The target is the protein archease from the Methanomada group: MKKFEFFDVTADIGFYAYGNNLNEAFENAGLALFNIISKTDNINPITSKSFEITSEDKVSLLYDFLEELLFLHEIEFMLFSEFKVMIDKIDDGYHLNATIEGEDINWDKHYRGDEVKAITFHKMNIVEGNAVKLSAIVDL

The starting binder is a nanobody, numbered sequentially along its chain: QLQLVESGGGLVQAGGSMRLSCAASGTVEIRAAGWHRQAPGKQRELVAKIRYDSPSYDDSVKGRFTISRDNTKNTVYLQMNSLKVEDTAVYYCAARVRFGTSRTYWGQGTQVTVSS

Here is the predicted structure of the unmutated complex.
Amino acid sequence: MKKFEFFDVTADIGFYAYGNNLNEAFENAGLALFNIISKTDNINPITSKSFEITSEDKVSLLYDFLEELLFLHEIEFMLFSEFKVMIDKIDDGYHLNATIEGEDINWDKHYRGDEVKAITFHKMNIVEGNAVKLSAIVDL
Amino acid sequence: QLQLVESGGGLVQAGGSMRLSCAASGTVEIRAAGWHRQAPGKQRELVAKIRYDSPSYDDSVKGRFTISRDNTKNTVYLQMNSLKVEDTAVYYCAARVRFGTSRTYWGQGTQVTVSS
């Protein structure tokens, strides 16, 4: 099963991400994001960061997850290539634990892809069956 | 266009204190923020960040600097105590601000000079 694929949206970029479950689909959404920003094959997973998110529904959780990744990239000056996600249903929504791995940006080493300015809710969706497919569009 | 406006920089003697402010224009929500600094001839480095009211600090400033956020004023603060000459730098705030879509903005920088 492919992990992700891109589609063009005028001046922006969209992706689908796939998983056998919700955790894996979110992990592959993180991978897709960093394959817009760079190329994850060239990012060594030597420094770990962790965070938690609580959201009312799965789409808001996906938005908040991608938002946190983008913020950490921008403020920590890091690129990420490995993503471990654990999502649990709670009384009033969903709780996500993430551990992500990457390294400090070195543009002499790393591929300089597109600058992602924002995660959007536009056409953000999650379809769950035997497998999970999610979609997102980011502003460039 | 939304802007972050930094204030509070200036000249201070070693051992002194200073508070930097970073205010977002308009009616917005600051979701996360950080303070960076860049000393002459050095690369910009993160000194403090805050997310979900959980602060984090670089080891060089831990115990001396405090980052905080006032949600009612859409303002982020950096309280700097026990200042050292080594803290001399231009200080930049960064914030992830929700104004429709959330985006990260950077301030223009404010000079902090610590004299011995």
């Amino acid at each position: 099963m492919k992990k992700f694929e891109f589609f063009d949206v005028t001046a922006d970029i969209g992706f689908y991400a796939y998983g056998n479950n919700l955790n894996e689909a979110f992990e592959n959404a993180g991978l897709a994001l960093f394959n817009i920003i760079s190329k994850t094959d060239n990012i060594n997973p030597i420094t770990s960061k962790s965070f938690e998110i609580t959201s009312e529904d799965k789409v808001s959780l996906l938005y908040d997850f991608l938002e946190e990744l983008l913020f950490l990239h921008e403020i920590e000056f890091m690129l990420f290539s490995e993503f471990k996600v654990m999502i649990d249903k709670i009384d009033d929504g969903y709780h996500l634990n993430a551990t992500i791995e990457g390294e400090d940006i070195n543009w002499d080493k790393h591929y300089r892809g597109d600058e992602v300015k924002a995660i959007t809710f536009h056409k953000m969706n999650i379809v769950e069956g035997n497998a999970v497919k999610l979609s997102a569009i980011v502003d460039l | 266009q939304l802007q972050l406006v930094e204030s509070g920089g200036g000249l201070v003697q070693a051992g002194g204190s200073m508070r930097l402010s970073c205010a977002a224009s308009g009616t917005v929500e600051i979701r996360a923020a950080g303070w960076h600094r860049q000393a002459p001839g050095k690369q910009r480095e993160l000194v403090a960040k805050i997310r979900y009211d959980s602060p984090s600090y670089d080891d060089s400033v831990k115990g001396r600097f405090t980052i905080s956020r006032d949600n009612t004023k859409n303002t982020v603060y950096l309280q700097m105590n026990s200042l050292k000459v080594e803290d001399t730098a231009v200080y930049y705030c960064a914030a992830r601000v929700r104004f429709g879509t959330s985006r990260t903005y950077w301030g223009q920088g404010t000079q902090v000079t610590v004299s011995s």

All structures and effects on binding described here are computed rather than measured.

The first design, G34Y/T104N, alters the binder's Gly34 in CDR1, which grazes target Ile75, and Thr104 in CDR3, which rests against target Glu74 and hydrogen-bonds to it. The pair is predicted to impair binding severely, so the starting nanobody remains the template. No reliable pose emerges. Tyrosine may be too large for the space beside Ile75, but the effects of the two mutations cannot be separated.

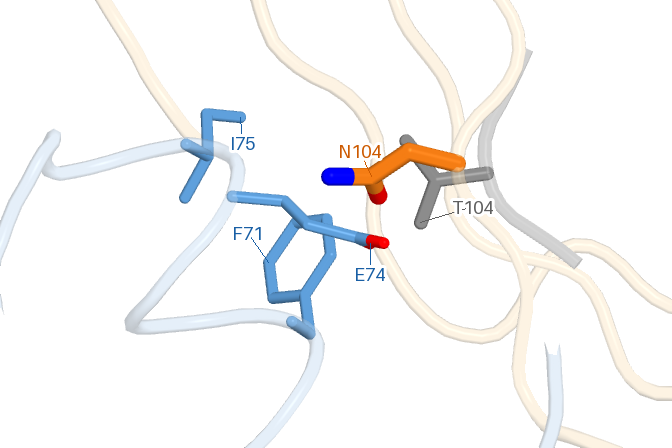
T104N is laid onto the template's pose, with the old side chain in gray, the new one in orange and target Phe71, Glu74 and Ile75 in blue. The close-ups each come from a single predicted structure, whose polar contacts are dashed; the text counts only contacts that most of the models share.

T104V changes only the threonine that contacts target Glu74, exchanging its hydroxyl for a methyl group. This design ranks far worse than the template and cannot be placed on the target with confidence. Since valine is similar in shape, the loss suggests that this particular template depends on the hydrogen bond.

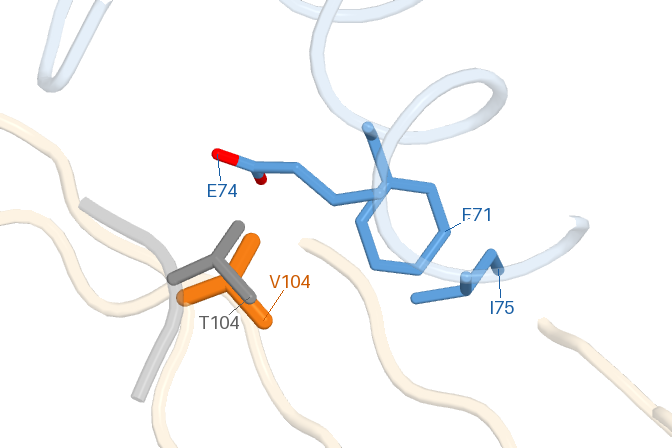
T104V is shown with target Phe71, Glu74 and Ile75.

In CDR2, R51S replaces an arginine that lies against target Glu68 and Phe71 and forms a salt bridge with the former. The mutation is predicted to improve binding and enters the template. Ser51 hydrogen-bonds to Glu68, and binder Arg31 trades a salt bridge with target Asp64 for one with Glu68. Binder Lys49 loses its bridge to target Glu76 but meets Leu72. A small polar residue may satisfy Glu68 while letting its neighbors settle differently.

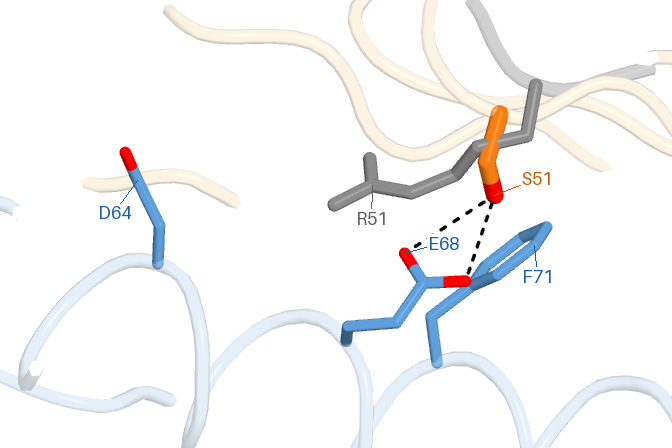
R51S is shown with target Asp64, Glu68 and Phe71.

R98Y puts an aromatic ring in place of a CDR3 arginine that only brushes target Tyr63. Predicted binding is essentially unchanged, and the template is retained. The tyrosine makes no better contact with Tyr63, which may explain the lack of benefit. Binder Arg31 loses its salt bridges to target Glu67 and Glu68 without evident cost.

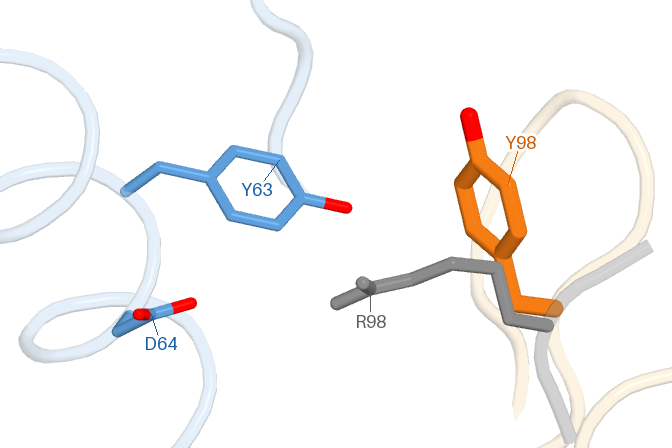
R98Y appears alongside target Tyr63 and Asp64.

Arg96 in CDR3 forms salt bridges with target Glu67 and Glu74 and leans on Phe71; R96K keeps its charge but changes its shape. The result is a far poorer predicted binder, with no dependable pose. Lysine's compact charged tip may be unable to span both glutamates as the broad guanidinium group does, leaving a poorly compensated charge beside the aromatic ring.

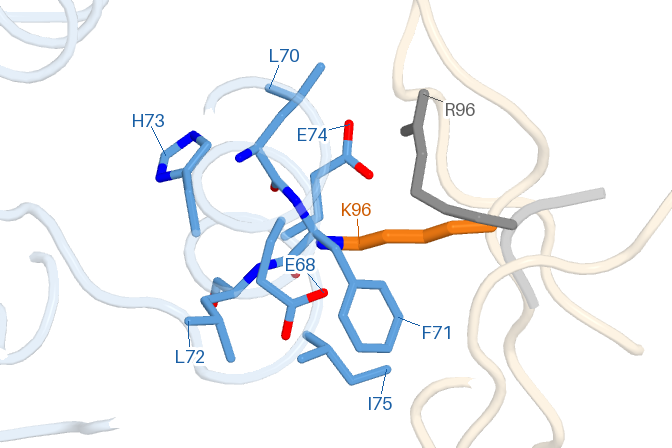
R96K is laid onto the template's pose near target Leu70, Phe71, Glu74 and Ile75.

S51F introduces a large hydrophobic side chain where the template's serine hydrogen-bonds to target Glu68. It is computed to be highly unfavorable, and no convincing complex is obtained. Phenylalanine cannot form that bond and probably crowds the carboxylate, for which both arginine and serine offer a polar partner.

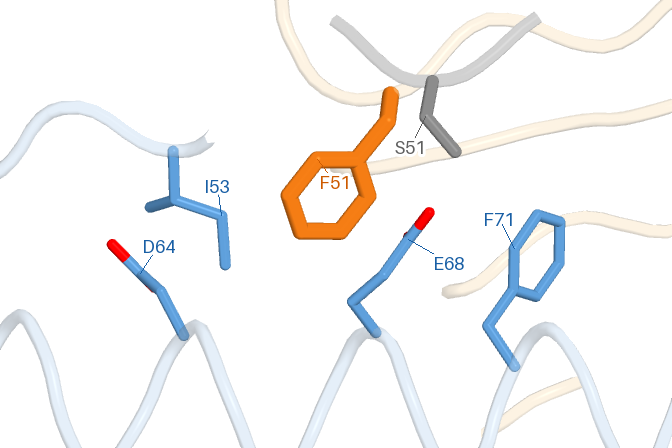
S51F is shown with target Ile53, Asp64, Glu68 and Phe71.

R96L removes the charge from the binder residue that pairs with target Glu67 and Glu74 and touches Phe71. The design ranks better and becomes the template. Leu96 fits against Glu67 and Phe71, while binder Arg98 gains salt bridges to target Asp64 and Glu67, and binder Trp106 reaches target Ile75. Position 96 therefore seems not to need a charge: leucine provides a nonpolar surface for the ring, and another arginine takes over the pairing with Glu67.

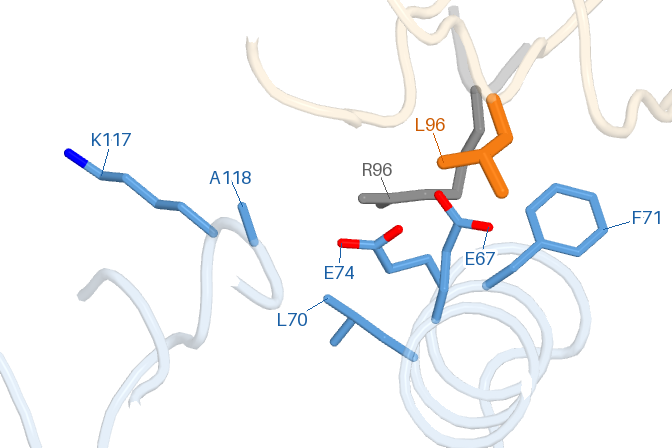
R96L appears among target Glu67, Leu70, Phe71 and Glu74.

R103S/T104V changes adjacent CDR3 residues, an arginine lying against target Lys117 and the threonine hydrogen-bonded to target Glu74. Together they are predicted to boost binding, and both are carried forward. Ser103 hydrogen-bonds to the Lys117 backbone, and Val104 rests on Glu74. Nearby, binder Thr101 meets target Thr120, and the backbone of binder Ser102 gains a hydrogen bond to target Tyr63. Removing a positive charge beside Lys117 may help the loop settle. T104V alone is strongly unfavorable in the starting nanobody, so its effect evidently depends on context, although any of Ser51, Leu96 and Ser103 could account for the difference.

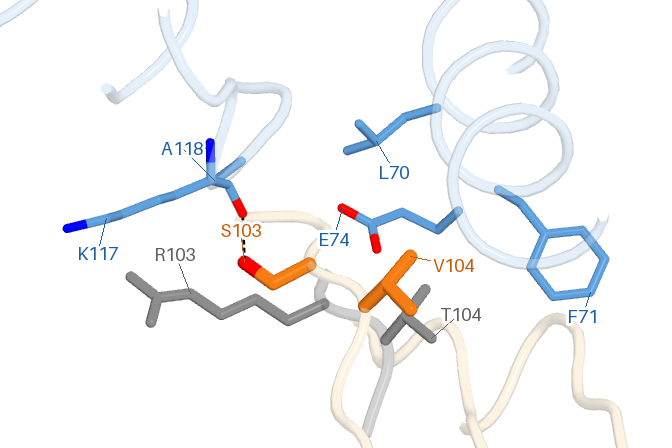
R103S/T104V is shown with target Leu70, Phe71, Glu74, Lys117 and Ala118.

G100P restricts the CDR3 backbone at a glycine in marginal contact with target Tyr63. This mutation is predicted to diminish binding and is not kept. Proline touches Tyr63 just as lightly, and binder Val104 gains contact with target Phe71, so the contacts do not explain the decline. The loop may need a conformation that glycine adopts more easily.

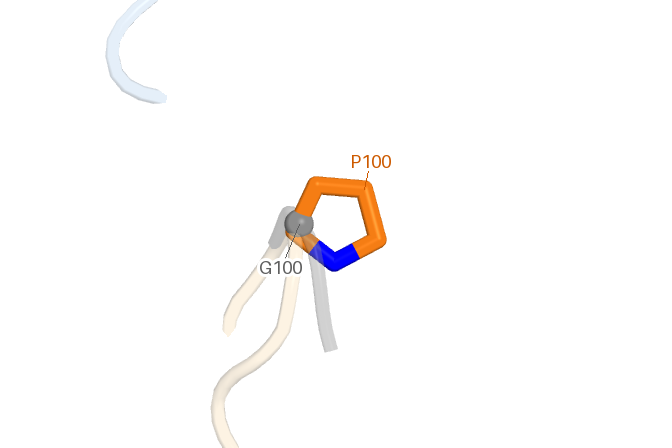
G100P is shown with no target residue close enough to be drawn.

Y52H substitutes a smaller ring for the CDR2 tyrosine that sits against target Ile53. The design ranks about level with the template, which keeps its tyrosine. Histidine preserves the Ile53 contact, suggesting that either ring serves here. Among other small shifts, binder Arg31 exchanges target Glu68 for Asp64 as a salt-bridge partner.

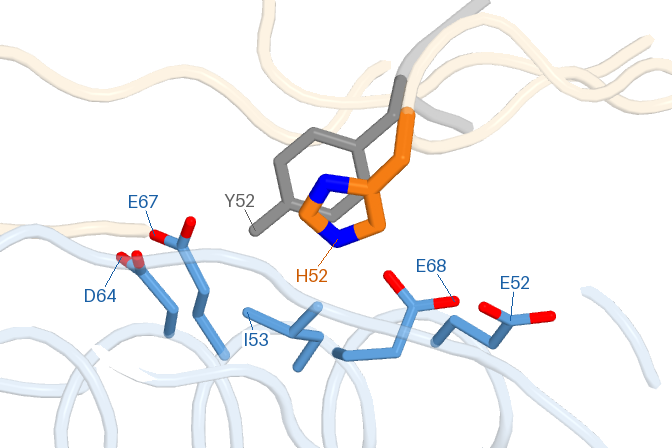
Y52H appears with target Glu52, Ile53, Asp64, Glu67 and Glu68.

G34W places the largest side chain at the CDR1 glycine that skims target Ile75. It is predicted to impair binding greatly, and the model finds no trustworthy pose. Taken with the earlier design containing Tyr34, this suggests that the target helix passes too close to leave room for an aromatic ring.

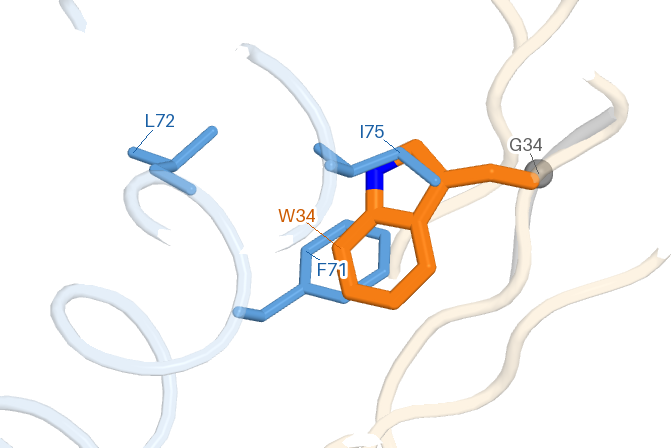
G34W is laid onto the template's pose beside target Phe71, Leu72 and Ile75.

In T101H, histidine replaces the CDR3 threonine that contacts target Thr120. The change is computed to be neutral and is not adopted. His101 retains that contact and also reaches target Ala118, but the added surface apparently contributes little.

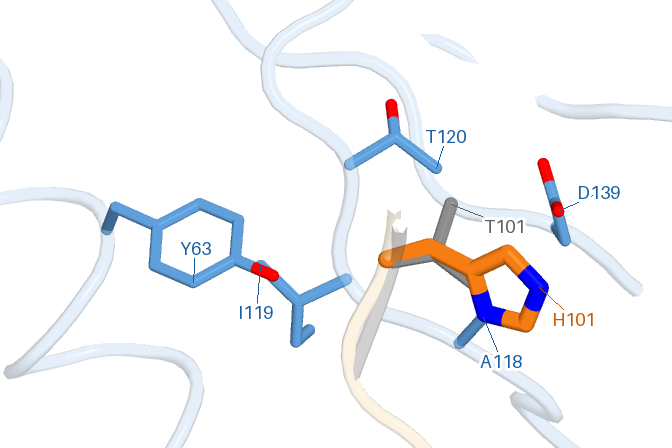
T101H is shown with target Tyr63, Ala118, Ile119, Thr120 and Asp139.

A32M/L96I alters two binder residues that touch target Phe71: Ala32 in CDR1 and Leu96, which also meets target Glu67. The combination is a poorer predicted binder than the template. Met32 extends across Glu67, Glu68 and Phe71, Ile96 keeps leucine's partners, and binder Arg31 switches from target Glu68 to Asp64. Broader contact thus brings no net gain, and this design alone cannot show which mutation is responsible.

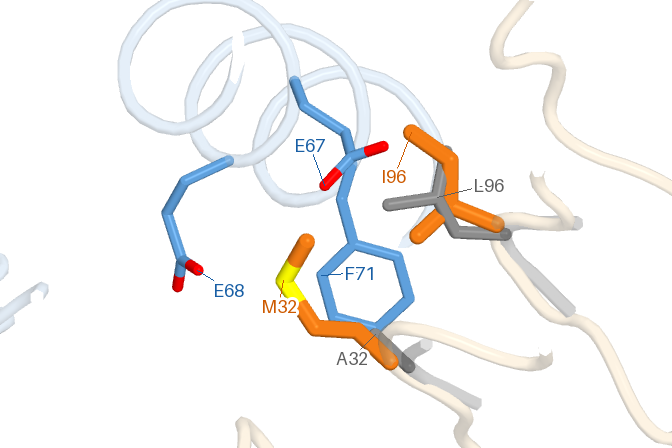
A32M/L96I is shown with target Glu67, Glu68 and Phe71.

L96I on its own moves the branch point of the binder side chain lying against target Glu67 and Phe71. The design ranks far worse, and leucine stays. Isoleucine touches the same residues, but binder Lys49 loses contact with target Ile75, and binder Ser102 loses a hydrogen bond to target Tyr63. Branching next to the backbone may disturb how the nanobody sits. The milder decline of A32M/L96I suggests that Met32 partly compensates in that setting.

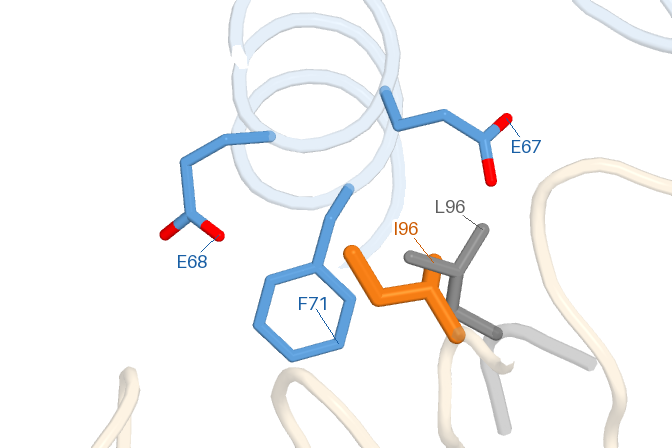
L96I appears beside target Glu67, Glu68 and Phe71.

A33M/S102E changes a CDR1 alanine that scarcely reaches target Phe71 and a CDR3 serine that nestles against target Tyr63 and Glu67, hydrogen-bonding to both. The serine's backbone also bonds to Tyr63 and to the backbone of target Ile119. The pair is predicted to diminish binding sharply, leaving no credible pose. Glutamate would plausibly crowd this site and repel Glu67, although Met33 may also contribute.

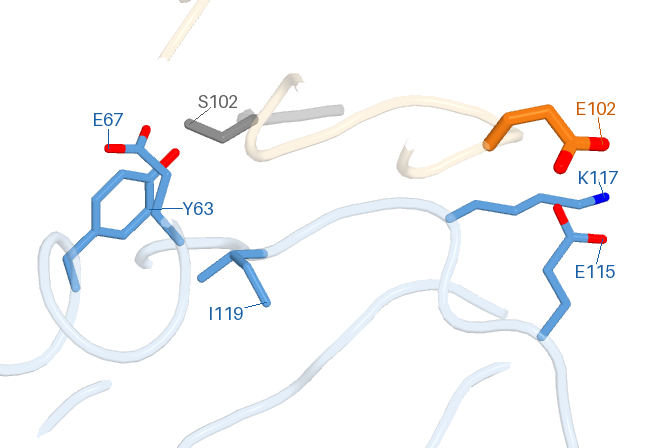
S102E is laid onto the template's pose near target Tyr63, Glu67, Lys117 and Ile119.

The best design overall carries R51S/R96L/R103S/T104V, ranks far better than the starting nanobody and has a confidently predicted interface: QLQLVESGGGLVQAGGSMRLSCAASGTVEIRAAGWHRQAPGKQRELVAKISYDSPSYDDSVKGRFTISRDNTKNTVYLQMNSLKVEDTAVYYCAALVRFGTSSVYWGQGTQVTVSS

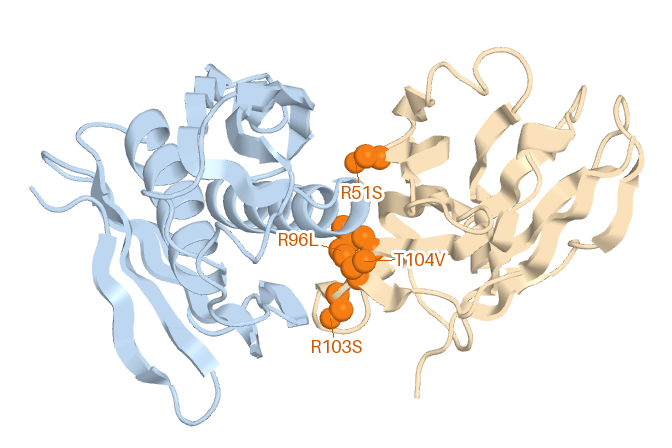
The final complex shows the target in pale blue and the binder in pale orange, with side chains that differ from the start as orange spheres.

The predictions favor a binder that covers the target's hydrophobic Phe71, Ile75 and Phe77 while supplying polar partners to the surrounding acidic residues. Binder Ala32 and Leu96 meet Phe71, with leucine preferred at position 96 over arginine and strongly over lysine or isoleucine. Framework His36, Arg44, Leu46 and Trp106 between them cover Ile75 and Phe77, though they are never varied. The salt bridges come from binder Arg31 to target Glu67 and Glu68, from Lys49 to Glu76, and from Arg98 to Asp64 and Glu67. A small hydrogen-bonding side chain suits binder position 51, and either tyrosine or histidine serves at 52.

In CDR3, the favored arrangement has serines at 102 and 103, which bond to the target backbone at Ile119 and Lys117, and valine at 104, which is accepted only alongside the other retained mutations. Position 101 tolerates threonine or histidine. The predictions argue against aromatic bulk at binder positions 34 and 51, against proline at 100 and, less certainly, against a negative charge at 102 beside target Glu67.